Designing a minibinder against a stress-response A/B barrel protein

The target was a stress-response A/B barrel domain-containing protein, with this sequence: MHVHCVLVKLHDHTKIDVCRDLMKSMHGRIDDMIDLRVDVNNLDGGYSCDLSLTTTWPDLAAYQRYTTDPVHLEVRAHVLELMADAMTVDYFLDPLDAPAGER

The starting design was a minibinder of 82 residues: MKKEEVLKILREAELFDENKSGDILIFILRHPLLKPNEPQVLVVSKDGKVIVFPPDPGFNEELYPKSKNKEKAIKLVEELLA

A model of the two together, with the target as the first chain:
């Protein structure tokens, strides 16, 4: 599986729920997306961001199709107006690393 | 950015992809006025708003035609901003 993770810092912290709702609006509208998580920061710190977006895909090719998906790009255009900064990390996830107790 | 400038960019650009989503047009293209040597996403809204931003990590221009026919893209912009 492929994971695309984005940490986002907003210009205005009062817009966190607006940004989260924009990102969550992609739910069920993007082909091949396994999972969509949008999580809000709960600790203050000099290195803290405001929220994270984590998307999970069957493979790199599925994620690459997402990079040009018009639903995603429309949402991204709106998010960019709220965003002061972002950092990304992309990695593969081995299903065998899942916690044993989940079975 | 005005309609005429968008049309100029489209005519001169290396166009990788074009899509329509409701009242917006979305182009992925390379043009020096947007960013030298790097593809950009150009979003054009029916109200005339234009937004430019870089593609996400992992965008691969080799997966797209090297010279997409721009007549459709130009026509869509003319219809959208008519």
């Amino acid at each position: 599986m492929h994971v695309h993770c984005v940490l986002v810092k907003l210009h205005d912290h009062t817009k966190i729920d607006v940004c989260r709702d924009l990102m969550k609006s992609m739910h069920g509208r993007i082909d091949d997306m396994i999972d969509l998580r949008v999580d809000v920061n709960n600790l203050d710190g000099g290195y803290s961001c405001d929220l994270s977006l984590t998307t999970t895909w069957p493979d790199l090719a599925a994620y690459q199709r997402y990079t040009t998906d018009p639903v995603h790009l429309e949402v991204r255009a709106h998010v960019l107006e709220l965003m002061a900064d972002a950092m990304t990390v992309d990695y593969f996830l081995d299903p065998l690393d899942a916690p044993a107790g989940e079975r | 950015m005005k309609k005429e400038e968008v049309l100029k960019i489209l005519r001169e650009a290396e166009l990788f992809d074009e899509n329509k989503s409701g009242d917006i047009l979305i182009f992925i293209l390379r043009h020096p006025l947007l960013k030298p040597n790097e593809p950009q996403v150009l979003v054009v809204s029916k109200d005339g708003k234009v937004i430019v931003f870089p593609p996400d990590p992992g965008f691969n221009e080799e997966l797209y035609p090297k010279s997409k026919n721009k007549e459709k893209a130009i026509k869509l912009v003319e219809e959208l901003l008519a």

The site lay mainly along a helical stretch of the target, from Tyr63 to Glu81. It offered nonpolar surface at Pro70, Leu73, Ala77 and Leu80, among polar and charged residues such as Thr68, Glu74, Arg76 and His78. The binder faced it with four strands and the loop that followed them. Each trial made one edit to the current lead, meaning the best design up to that point. All the structures and binding effects described here were computed, not measured in a laboratory.

The first trial was S45F, in the binder's third strand, where Ser45 had no steady contact with the target. The edit was predicted to be advantageous, and this design became the current lead. The new phenylalanine packed against the target's His78, so its ring probably bridged a gap that serine was too short to cross.

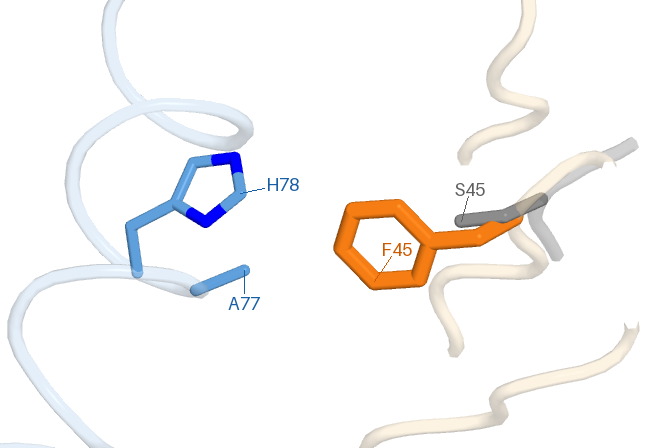
S45F is shown with the old side chain in gray, the new one in orange, and the target's Ala77 and His78 in blue. Here and below, any dashes link polar atoms that lie close in one sampled model; the discussion ignores those that don't recur across predictions.

Next came V52I, in the fourth strand, where the binder's Val52 only grazed the target's Leu80. Isoleucine was predicted to be tolerated, with no real change, and valine stayed. The longer side chain also just brushed Leu80, which suggests that the added carbon found nothing useful to cover.

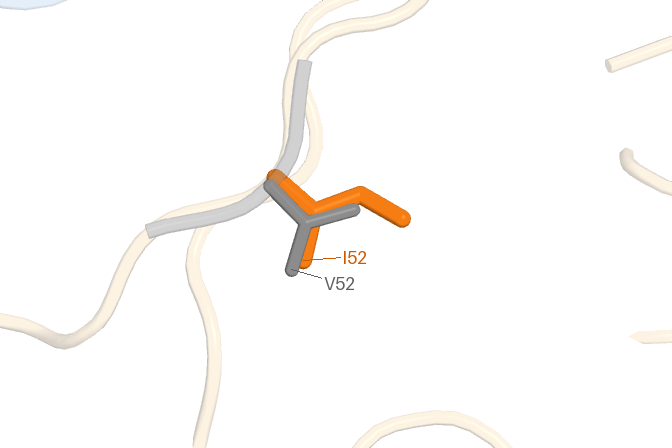
V52I is shown with no target residue close enough to be drawn.

One residue along, F53M replaced a binder phenylalanine that rested on the target's Leu73, Arg76, Ala77 and Leu80. The prediction was that methionine was advantageous, and it was carried forward. Met53 touched the same residues, while the binder's Ser21 gained packing against the target's Pro70. A flexible, unbranched chain may have fitted this patch better than a rigid ring, letting the binder settle a little differently.

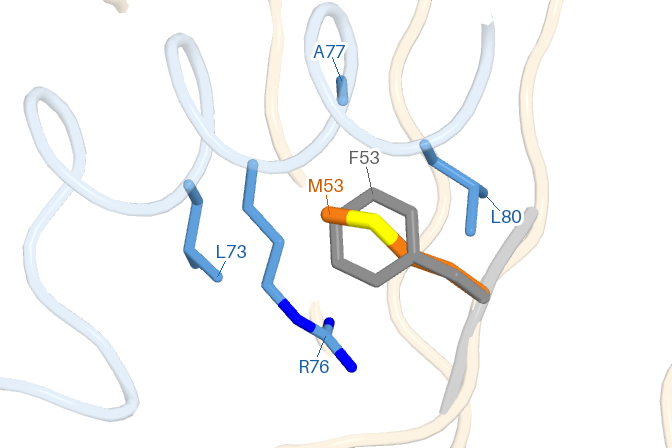
F53M is shown among the target's Leu73, Arg76, Ala77 and Leu80.

In the binder's first strand, N19G removed the side chain of an asparagine that lay against the target's Pro70. This was predicted to be advantageous, and Gly19 joined the current lead. Glycine hardly reached Pro70, so the contacts did not explain the gain. Perhaps a polar amide had been an awkward neighbour for the proline ring, or the backbone benefited from more freedom.

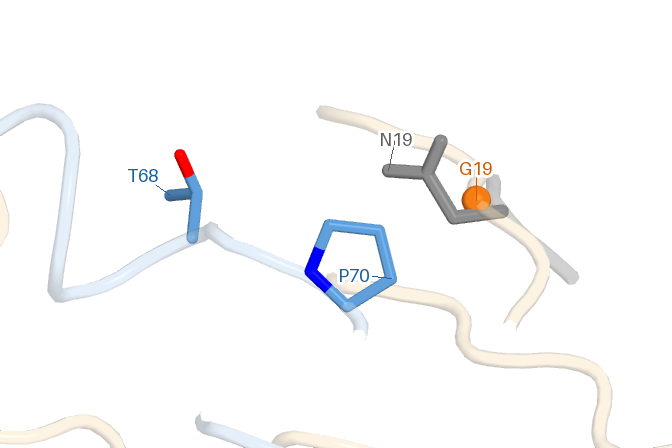
N19G is shown near the target's Thr68 and Pro70.

In the same strand, S21A took the hydroxyl off Ser21, which packed against the target's Pro70 and Glu74 and formed a hydrogen bond to that glutamate. The edit was predicted to be severely damaging and was dropped. The binder could no longer be placed on the target with confidence. Since an alanine side chain cannot donate a hydrogen bond, losing the bond to Glu74 was the likely cause.

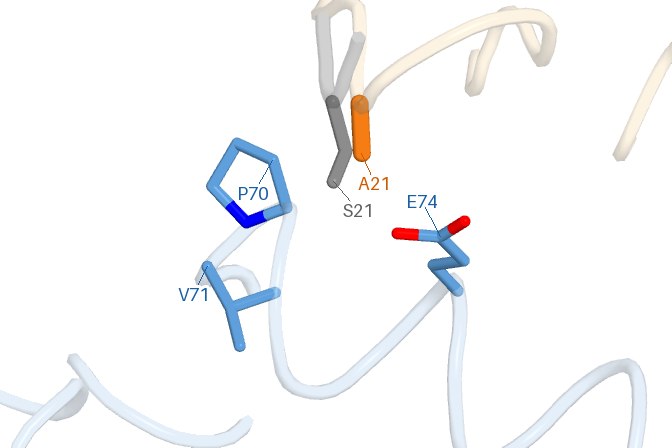
S21A is shown beside the target's Pro70, Val71 and Glu74.

The sixth trial, M53L, changed the binder methionine lying across the target's Leu73, Arg76, Ala77 and Leu80. Leucine was predicted to be highly damaging, so methionine remained. No reliable bound arrangement emerged to inspect. Both methionine and the larger phenylalanine had fitted here, which points to shape more than size: leucine's forked end may not fit where a slender chain or a flat ring can.

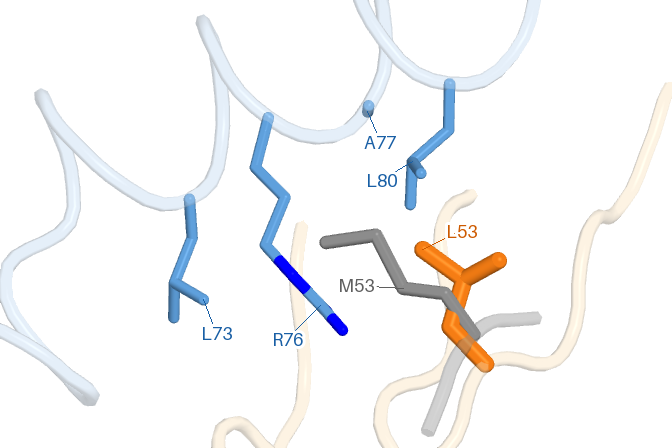
M53L is shown with the target's Leu73, Arg76, Ala77 and Leu80.

With F45L, leucine replaced the binder ring that leaned on the target's His78. The change was predicted to be damaging and was not kept. Leu45 made no lasting contact with the target. Being hydrophobic was apparently not enough here without the reach or the flat face of phenylalanine.

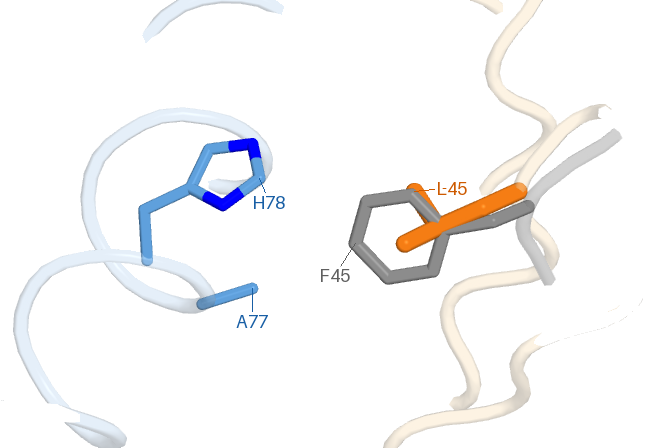
F45L is shown next to the target's Ala77 and His78.

In the binder's second strand, I24S changed an isoleucine that packed against the target's Glu74. Serine was predicted to be advantageous, and it entered the current lead. Ser24 still touched Glu74 and now also formed a hydrogen bond to it. Elsewhere, the binder's Ile28 reached the target's Leu73, and its Phe45 reached the target's Ala77. A small hydroxyl group plausibly suited the charged carboxylate better than a hydrocarbon did, while letting nearby surfaces draw together.

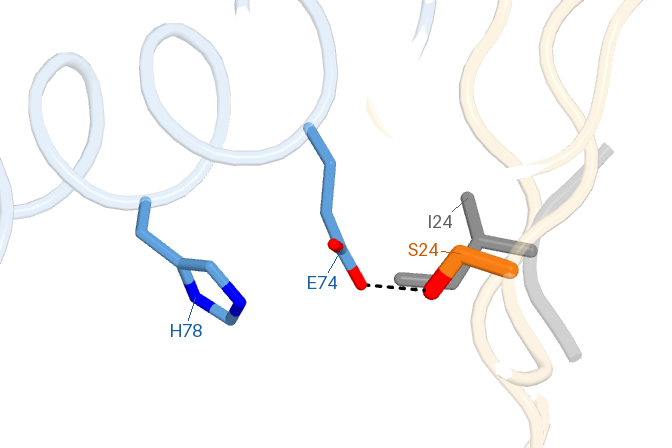
I24S is shown with the target's Glu74 and His78.

Further along that strand, I26Y put tyrosine in place of an isoleucine seated on the target's Pro70 and Leu73. This edit was predicted to be strongly damaging, and Ile26 stayed. Tyrosine kept the same partners, and the binder's Ser21 gained a hydrogen bond to the backbone of Pro70, but the binder's Ile28 lost touch with Leu73. The bulky ring may have disturbed the fit around it, at a cost the new bond could not repay.

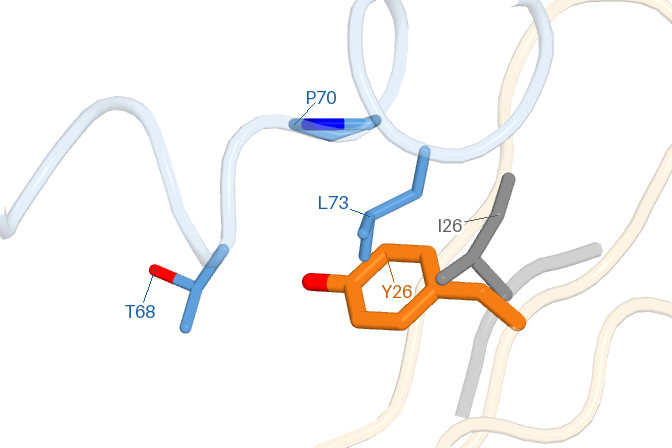
I26Y is shown against the target's Thr68, Pro70 and Leu73.

The tenth trial was Y64M, in the binder's loop, where Tyr64 both packed against the target's Thr68 and hydrogen bonded to it. The swap was predicted to be tolerated, leaving things about even, so the current lead kept tyrosine. Methionine preserved the packing without the hydrogen bond, and the binder's Ile28 lost contact with the target's Leu73. That particular hydrogen bond therefore seemed dispensable.

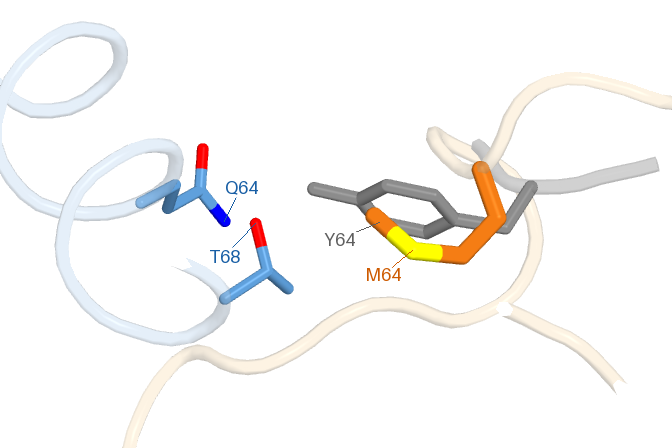
Y64M is shown near the target's Gln64 and Thr68.

Back in the third strand, V43H replaced a binder valine that sat against the target's Ala77. Histidine was predicted to be severely damaging and was discarded. The modelling gave no trustworthy placement of the binder, so the new contacts were unknown. A larger, polar ring was probably hard to accommodate in a close, nonpolar contact.

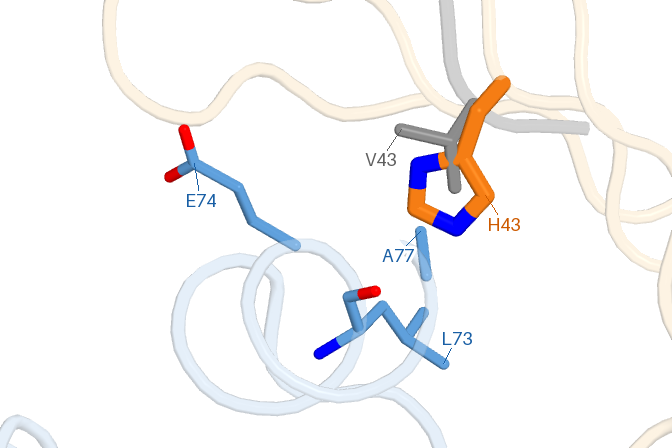
V43H is shown with the target's Leu73, Glu74 and Ala77.

At the same position, V43I added a single carbon to the valine facing the target's Ala77. It was predicted to be damaging, though less so than histidine, and Val43 remained. Ile43 touched the target's Leu73 instead, and the binder's Ser24, Phe45 and Lys49 lost their packing against the target's Glu74, Ala77 and Glu81, respectively. Taken together, the two edits suggested little room for anything bigger than valine.

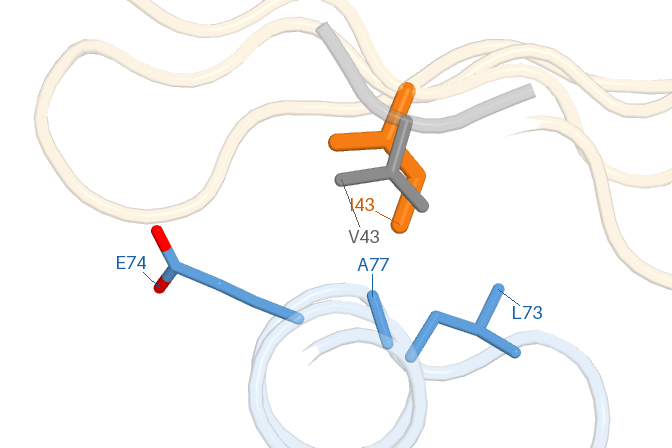
V43I is shown with the target's Leu73, Glu74 and Ala77.

Then came F59K, at a binder loop phenylalanine that covered the target's Thr68. The predicted effect was very damaging, and the edit was set aside. Lys59 found no stable partner. In the binder's loop, Pro57 lost its packing with the target's His4, while Gly58 and Tyr64 lost their hydrogen bonds to the target's Gln64 and Thr68. The binder's Ser21 did gain contact with the target's Val71, but the pattern suggested that the ring had helped hold the whole loop in place.

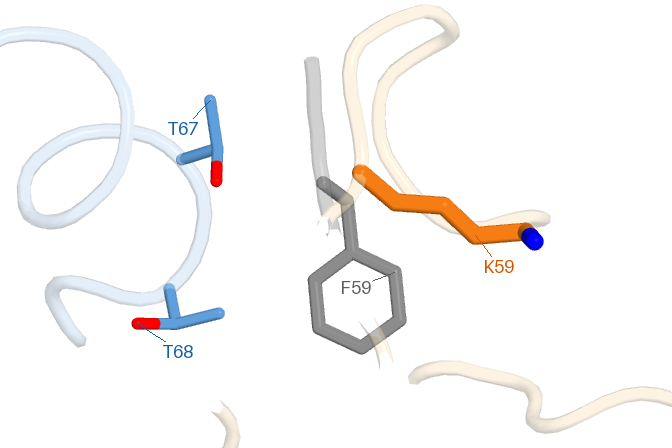
F59K is shown beside the target's Thr67 and Thr68.

The fourteenth trial, F45N, replaced the binder phenylalanine that by now touched both Ala77 and His78 on the target. Asparagine was predicted to be damaging, so Phe45 was retained. Asn45 had no consistent contact with the target, although the binder's Asp56 picked up packing against the target's His72. Like serine and leucine, asparagine seemed unable to span the gap that the ring filled.

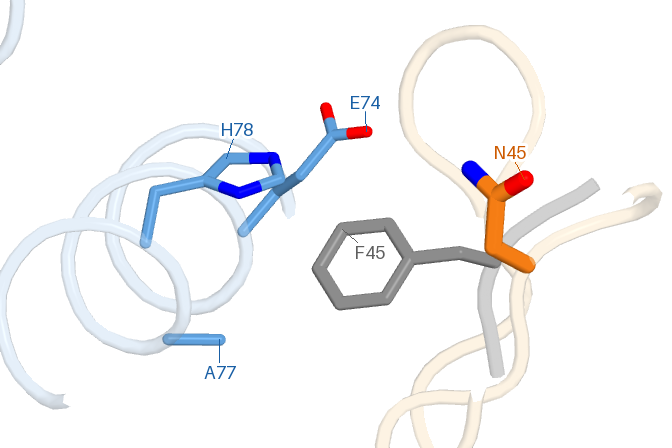
F45N is shown near the target's Glu74, Ala77 and His78.

Also in the third strand, V41L lengthened a binder valine that met the target's Leu73. The edit was predicted to be highly damaging and went no further. Leu41 still met Leu73, and the binder's Pro57 lost contact with the target's His4. Those contacts hardly explained so large an effect, though the extra bulk may have nudged the loop away from the target.

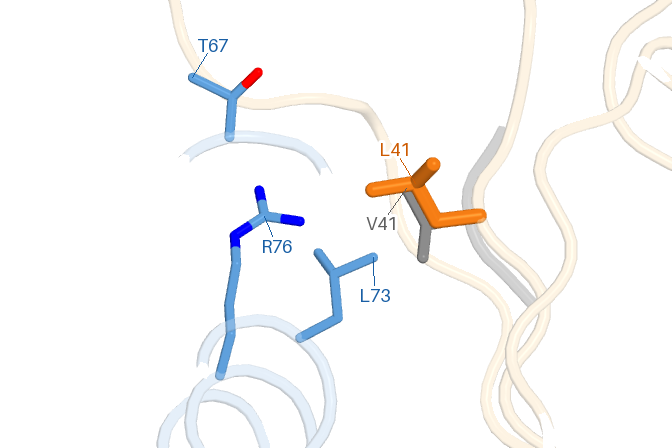
V41L is shown among the target's Thr67, Leu73 and Arg76.

With S24M, methionine replaced the binder serine that touched and hydrogen bonded to the target's Glu74. This was predicted to be strongly damaging, and serine stayed. Met24 lay against Glu74 without the hydrogen bond, and the binder's Ile28, Phe45 and Lys49 lost packing with the target's Leu73, Ala77 and Glu81, respectively. As with the original isoleucine, a larger nonpolar group probably denied the glutamate a partner and held the surfaces apart.

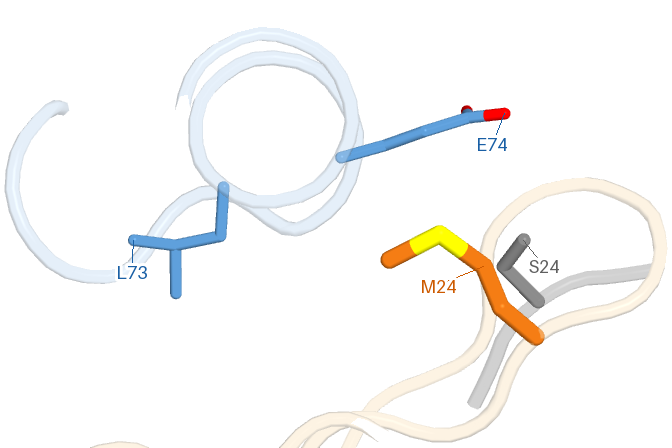
S24M is shown next to the target's Leu73 and Glu74.

In the first strand, K20V changed a binder lysine that only skimmed the target's Pro70. Valine was predicted to be tolerated, making essentially no difference, and the current lead kept Lys20. Val20 was similarly marginal to Pro70, so this side chain probably contributed little to the interface.

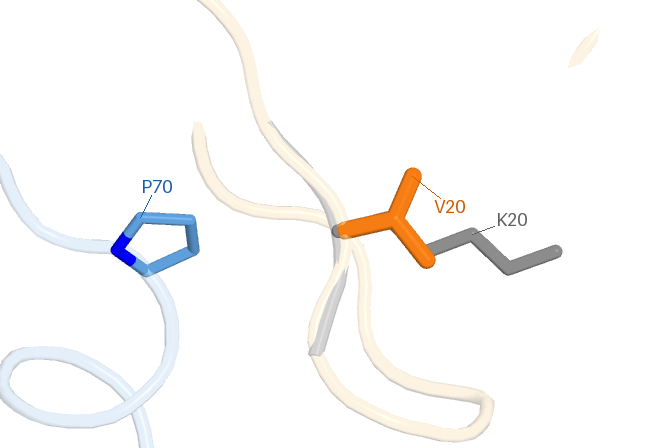
K20V is shown near the target's Pro70.

The best design overall was therefore the one from the eighth trial, carrying S45F, F53M, N19G and I24S. It was predicted to be far better than the starting design, and its interface was modelled with confidence. Its sequence was: MKKEEVLKILREAELFDEGKSGDSLIFILRHPLLKPNEPQVLVVFKDGKVIVMPPDPGFNEELYPKSKNKEKAIKLVEELLA

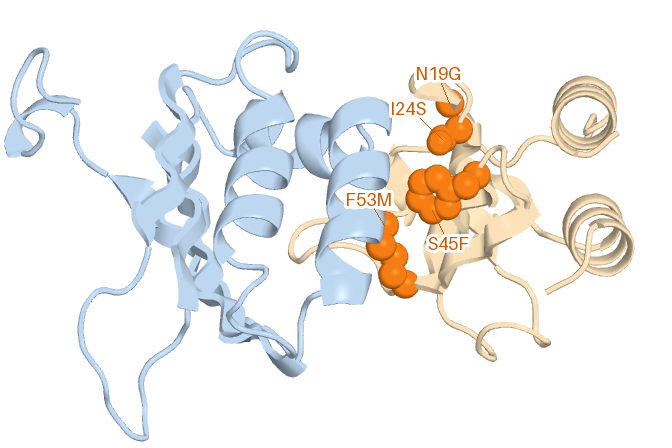
The whole final complex is shown with the target in pale blue, the binder in pale orange, and the side chains that differ from the start as orange spheres.

So what did this target want from a binder? Around the target's Glu74, the predictions favored small hydrogen bond donors, the binder's Ser21 and Ser24. Over the target's Pro70, Leu73 and Ala77, they favored the compact, beta-branched side chains of the binder's Ile26, Val41 and Val43. They also favored methionine at binder position 53, across the target's patch from Leu73 to Leu80, and phenylalanine rings at binder positions 45 and 59, against the target's His78 and Thr68. Glycine was preferred to asparagine at binder position 19, while the edits at 20, 52 and 64 mattered little.

Other modelled contacts were never tested by an edit. These included salt bridges from the binder's Lys49 and Asp56 to the target's Glu81 and Arg76, and backbone hydrogen bonds from the binder's Pro54, Pro57 and Gly58 to the target's Arg76, Tyr63 and Gln64.

On the binder, the predictions argued against added bulk at 26, 41 or 43, against losing the hydroxyls at 21 and 24 or the rings at 45 and 59, and against leucine at 53. Above all, they favored a close match of shape, since even exchanging one hydrophobic side chain for a similar one could be very damaging to the modelled interface.